Client: An arginine sits beside a run of valines and a proline on a strand of my target, ribosomal RNA small subunit methyltransferase G from Rhizorhabdus wittichii. What suits that surface?

The target is: MSMTEQEARAWIEGRVPRGTMAGLEKLVAMILDEMPRQNLIAASTAESIWTRHIVDSAQLVPMVGKGGPLRWIDLGSGAGFPGMVVALMLPELRMTLVESRRKRIDFLRFMAESLGIADRVTVAGQRLEMLESSPHDVISARAFAPLDRLLPLAHRFSHDATLWLLPKGRSAASELEAVTTSWQGDFRVVPSMTDPEAAIIVASQVQPRGKGQKGRR

The starting minibinder is: MKKIKITSEKGLKEFLRENLIYLNLGGNPENLKRFLEKYFDKDTAKKIKEKIIKADPKYEPYLR

Co-folded model of the target and the binder:
Amino acid sequence: MSMTEQEARAWIEGRVPRGTMAGLEKLVAMILDEMPRQNLIAASTAESIWTRHIVDSAQLVPMVGKGGPLRWIDLGSGAGFPGMVVALMLPELRMTLVESRRKRIDFLRFMAESLGIADRVTVAGQRLEMLESSPHDVISARAFAPLDRLLPLAHRFSHDATLWLLPKGRSAASELEAVTTSWQGDFRVVPSMTDPEAAIIVASQVQPRGKGQKGRR
Amino acid sequence: MKKIKITSEKGLKEFLRENLIYLNLGGNPENLKRFLEKYFDKDTAKKIKEKIIKADPKYEPYLR
Repeated sequence: MSMTEQEARAWIEGRVPRGTMAGLEKLVAMILDEMPRQNLIAASTAESIWTRHIVDSAQLVPMVGKGGPLRWIDLGSGAGFPGMVVALMLPELRMTLVESRRKRIDFLRFMAESLGIADRVTVAGQRLEMLESSPHDVISARAFAPLDRLLPLAHRFSHDATLWLLPKGRSAASELEAVTTSWQGDFRVVPSMTDPEAAIIVASQVQPRGKGQKGRR
Repeated sequence: MKKIKITSEKGLKEFLRENLIYLNLGGNPENLKRFLEKYFDKDTAKKIKEKIIKADPKYEPYLR
């Protein structure tokens, strides 16, 4: 049974301050208004944006432990999911949104300014491969790359305590299987609230295999 | 597709915590049942279901 739009809105409204809810409503409005000019989200999901995009992003926040300011990098943010939603929900957070497509970059910056969060949301308008390495406490990526391509590209943005939060479709288990010979760490697959066919890969202590240990095949 | 097996008590405890977060957020317990059976071997799925039910018995009708 999947969450309705009304249930999704109620779910978030019950979990965030009113100012954050107003920001999320403004984010939704800006995305829908931009859709005639660029395909920010799949058009088939526009009428279910609260479920398929907002709650799909917001469900990551409870997975982050309590603490002070976090440095979070969101890879291939596209329309700003999950990164923009997370930044609205976590006001102490320093968010970096990585995107390489010009119209996406411009729109993400416009949204961050319009929402009044541009001082703590940076749009890194570069291909990921060209971005300078910097450690982050959380790495997220939705629909960016399969895990076996994502880990080599993104590991240089992690440190020993980094939490990886990676929404996946039906392929989560096969993607994990594909990396176990080359990568070590604590990898878990958890259910998604928005789609019974989806899963979230949650990972920590991710390192290339063979760093001080023998690999096995 | 190989199913996941969790053999350590630490791993089971962490996974239990994550499943309880999902349920506490309003996640559908029948979807959780199908998720566990889809991705995990029978022993791991059984252990996690038993631990969830022990933590909150109201989930038993959905997870059995």

Consultant: All structures and outcomes here come from computation, with nothing measured experimentally. Each trial is compared with the incumbent, the best design so far.

Client: What does N28->F do in the binder's loop?

Consultant: N28 only grazes target M1. The edit ranks far worse, and the phenylalanine cannot be placed reliably, so contacts offer no explanation.

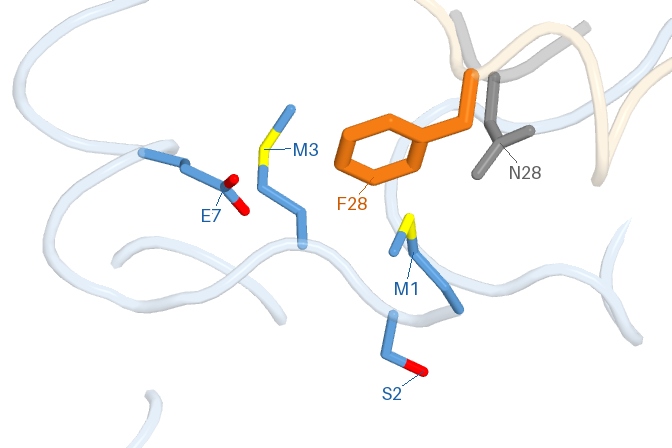
N28->F near target M1, S2, M3 and E7, with the old side chain gray, the new one orange and target residues blue. Dashes in these pictures mark polar contacts in a single prediction; a bond that most other predictions lack is treated as absent in the text.

Client: And F35->W, in the second helix?

Consultant: F35 rests on target V189, V190, P191 and A199. Tryptophan is predicted to be very harmful. No dependable binding pose emerges, perhaps because the larger ring lacks room.

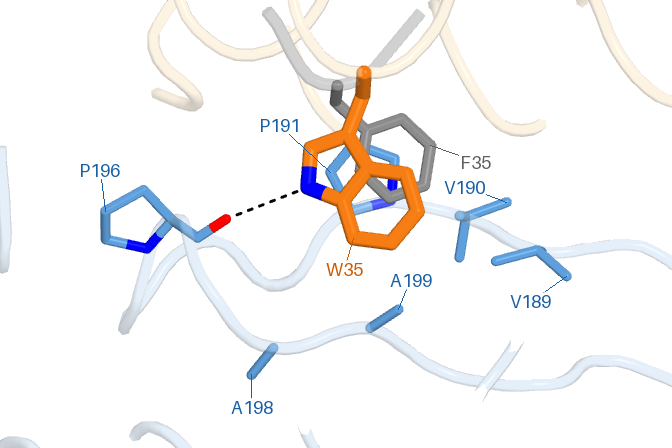
F35->W beside target V189, V190, P191 and A199.

Client: What about E18->K, in the first helix?

Consultant: E18 lies against target V190 and forms a salt bridge with R188, that strand arginine. The reversal ranks worse. Lysine still touches both, but replacing the bridge with like charges probably costs it.

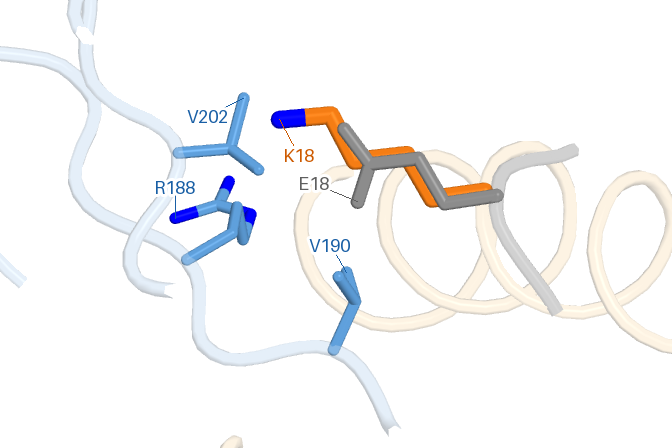
E18->K with target R188, V190 and V202.

Client: How does N24->A fare?

Consultant: N24, on the first helix, just brushes target R15. The edit is predicted to be harmless, but is not kept. Alanine is equally peripheral, and a new salt bridge from binder K2 to target E177 brings no evident gain.

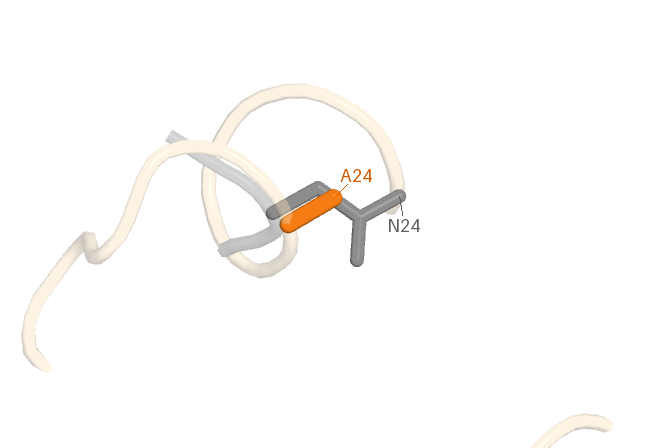
N24->A, with no target residue near enough to draw.

Client: And F15->V?

Consultant: F15, also on the first helix, hardly reaches target V189 and V190. Valine ranks far better, giving a new incumbent. It packs against target R188, while binder E18, I21 and F40 gain contacts with target V202, P62 and V189, respectively. Removing bulk may let the helix settle closer.

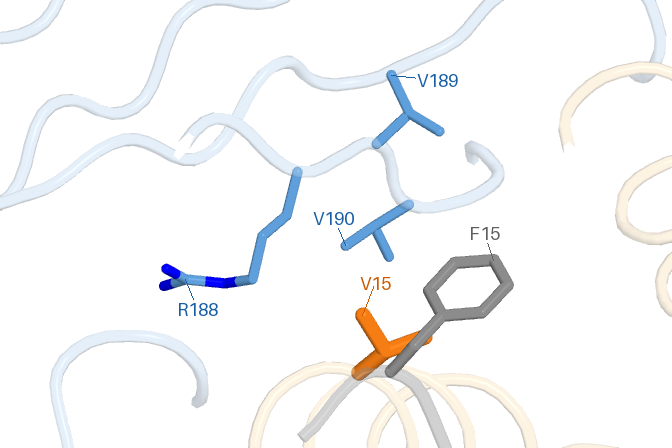
F15->V beside target R188, V189 and V190.

Client: What happens with G11->K/F35->T?

Consultant: G11, on the first helix, has no lasting target contact, and F35 covers the patch around target V189 and P191. The pair outperforms the incumbent in silico and is carried forward. K11 forms a salt bridge with target D186, while T35 touches only P191. Binder E18 shifts its packing toward target M63, and binder R17 gains a backbone hydrogen bond to target V64. The new charge pair may help, but neither edit is tested alone.

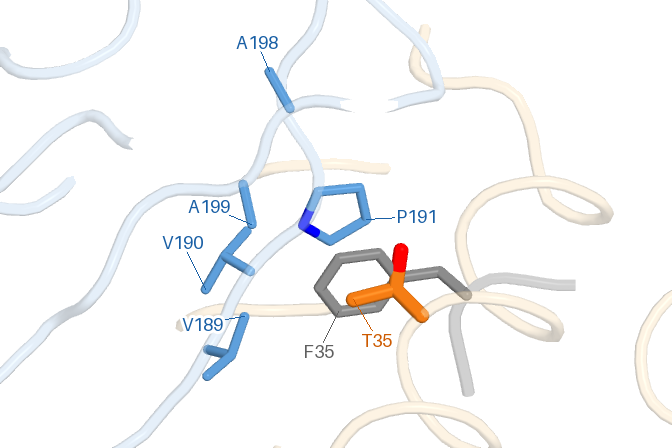
F35->T with target V189, V190, P191 and A199.

Client: And L25->F/Y39->M?

Consultant: L25 nestles against target W11, P62 and M193, its backbone hydrogen-bonding to W11 and R15. Y39, on the second helix, covers target A172, A173, V189 and A199. Together the edits rank far worse. F25 loses the bond to R15, and M39 loses A199. Either change of shape could be responsible.

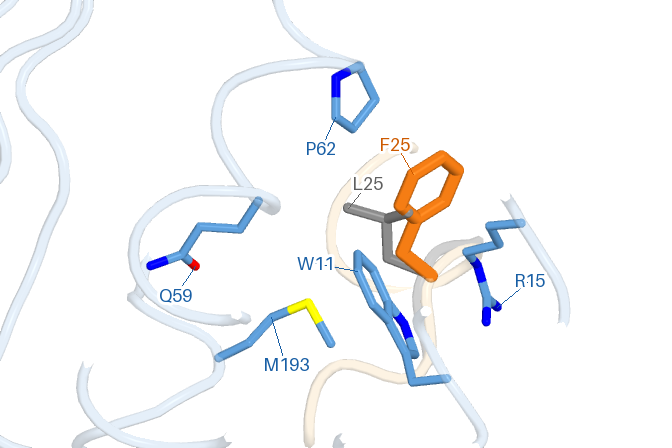
L25->F among target W11, R15, P62 and M193.

Client: What does N31->R do?

Consultant: N31, on the second helix, touches target P196. The ranking barely moves, so the incumbent stays. Arginine adds packing on target P191 and hydrogen bonds to the backbone of target M1 and S192. Pinning down a flexible side chain may cost what those bonds return.

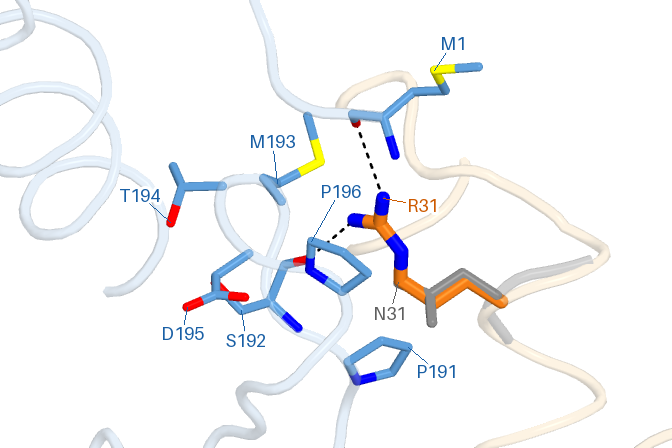
N31->R near target M1, P191, S192 and P196.

Client: And Y22->H?

Consultant: Y22, on the first helix, lies across target V190, P191 and M193. Histidine is predicted to be harmless, though it is not adopted. It keeps those contacts, reaches target S192 and hydrogen-bonds to the P191 backbone, suggesting that another flat ring can serve here.

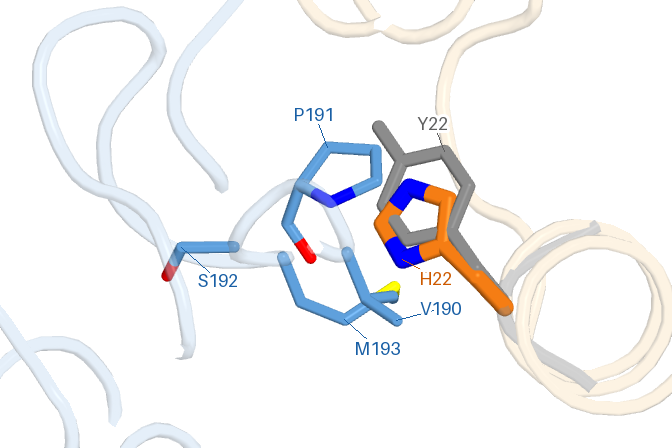
Y22->H against target V190, P191, S192 and M193.

Client: How about Y39->L?

Consultant: Y39 still spans target A172, A173, V189 and A199. Leucine underperforms badly in silico. It retains only V189, so a long aromatic side chain seems necessary to reach across these small hydrophobic residues.

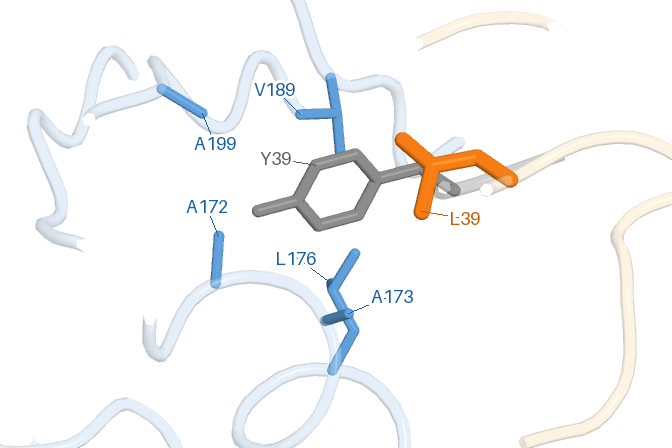
Y39->L with target A172, A173, V189 and A199.

Client: And R17->M?

Consultant: R17, on the first helix, hydrogen-bonds to the backbone of target M63 and V64. Methionine ranks about level and is not kept. It makes no steady contact, so either those bonds matter little or new packing elsewhere, on target R188 and V189, compensates.

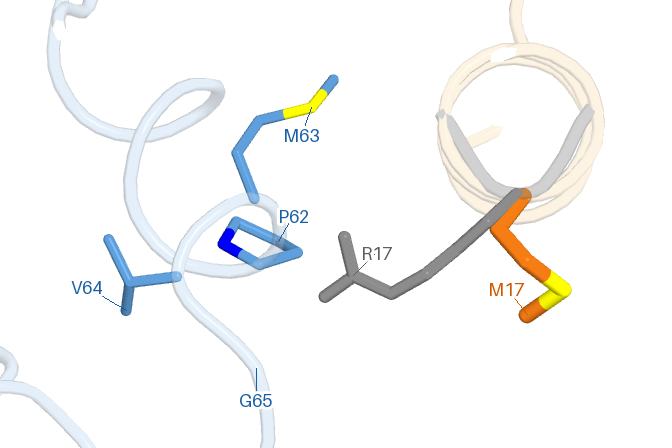
R17->M near target M63 and V64.

Client: What comes of F40->Y?

Consultant: F40, in a loop after the second helix, now only skims target R188 and V189. The edit is predicted to be helpful and joins the incumbent. Tyrosine hydrogen-bonds to the V189 backbone, and binder L25 gains contact with target Q59. The added hydroxyl probably anchors the ring to the strand.

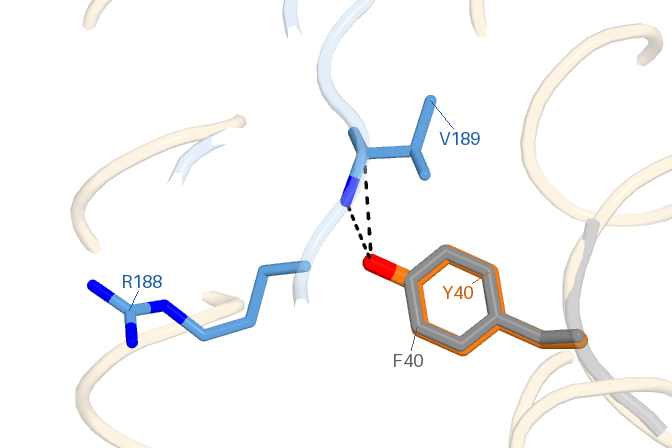
F40->Y beside target R188 and V189.

Client: And E18->D/I21->F?

Consultant: E18 bridges to target R188 and packs against M63 and V202, while I21, a helical turn along, sits on target P62 and M63. This pair ranks far worse. D18 keeps the bridge but trades its packing for target V190, and F21 holds only P62. Losing M63 from both sides may explain it, though the blame cannot be divided.

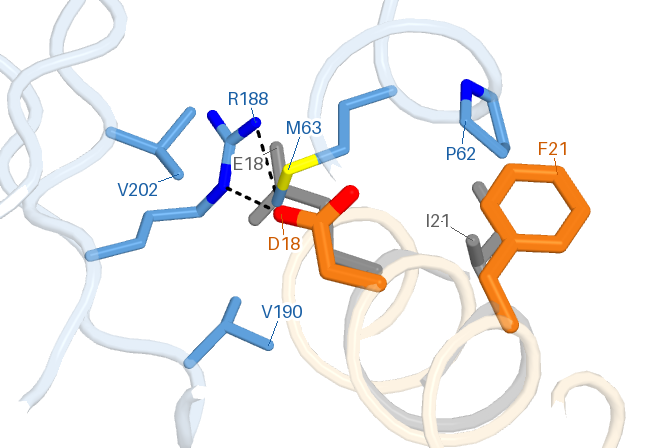
E18->D/I21->F with target P62, M63, R188, V190 and V202.

Client: What about V15->W?

Consultant: V15 leans on target R188. Tryptophan underperforms in silico. It touches that same arginine, so lost contact is not the explanation. As with the original phenylalanine, a large ring may hinder the helix's approach.

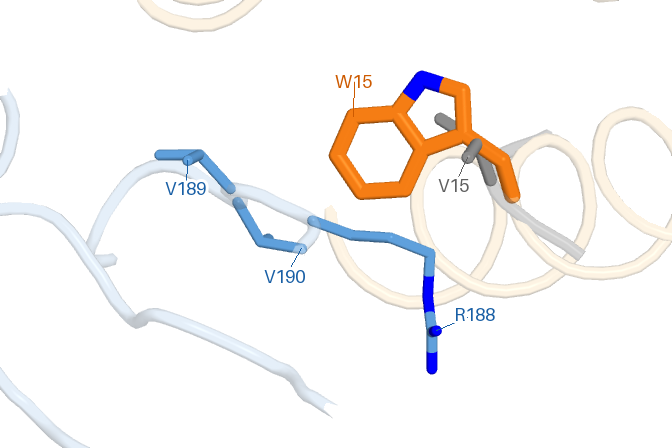
V15->W beside target R188, V189 and V190.

Client: And N31->Q?

Consultant: N31 still meets target P196. The edit is predicted to be neutral, and asparagine stays. Glutamine adds target P191 and hydrogen bonds to the backbone of target S192 and D195. Again, extra polar contacts here seem to buy little.

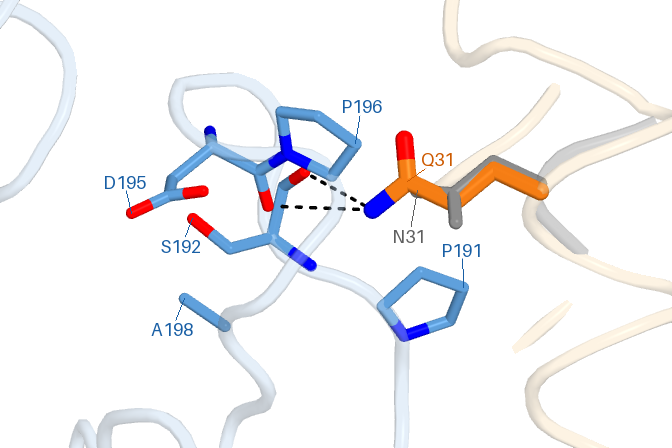
N31->Q near target P191, S192, D195 and P196.

Client: How does Y22->L/N31->M do?

Consultant: Y22 covers target V190, P191 and M193, and N31 touches target P196. The combination is predicted to be very harmful. L22 loses V190 while M31 keeps P196, and binder L25 and Y39 lose target Q59 and L176, respectively. Since position 31 tolerates other edits, the missing ring is the likelier cause, but this trial does not isolate it.

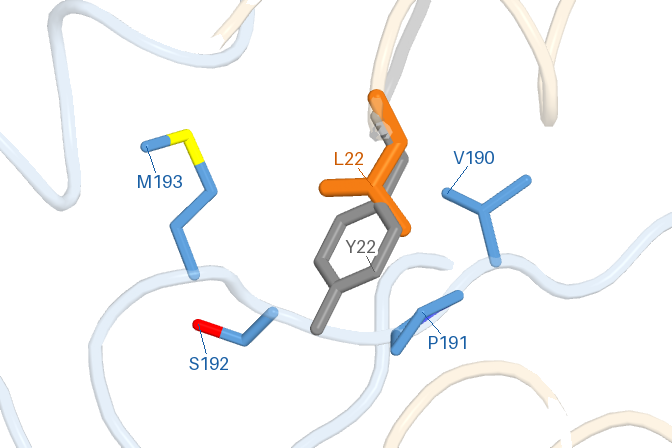
Y22->L against target V190, P191 and M193.

Client: Which design comes out best, then?

Consultant: The one carrying G11->K/F15->V/F35->T/F40->Y, which ranks far better than the start and has a confidently predicted interface.

Its sequence is: MKKIKITSEKKLKEVLRENLIYLNLGGNPENLKRTLEKYYDKDTAKKIKEKIIKADPKYEPYLR

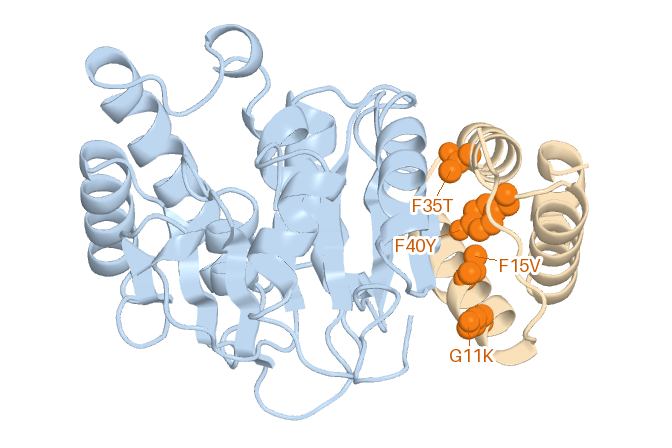
The final complex, with the target pale blue, the binder pale orange and side chains that differ from the start as orange spheres.

Client: What does this target want from a binder?

Consultant: The predictions favor hydrophobic coverage flanked by matched charges. On the binder, that means Y39 across target A172, A173, L176, V189 and A199, and a tyrosine or histidine ring at 22 over target V190, P191 and M193. Aliphatic I21 and L25 cover the area around target P62, though their edits are only tested in pairs. Binder E18 pairs with target R188, and binder K11, which arrives together with T35, pairs with target D186. A compact valine suits binder position 15, and tyrosine at 40 reaches the target's V189 backbone.

The predictions disfavor large rings at binder position 15, lysine at 18, phenylalanine at 28, tryptophan at 35 and leucine at 39. Extra hydrogen bonds from position 31 bring no expected gain in binding.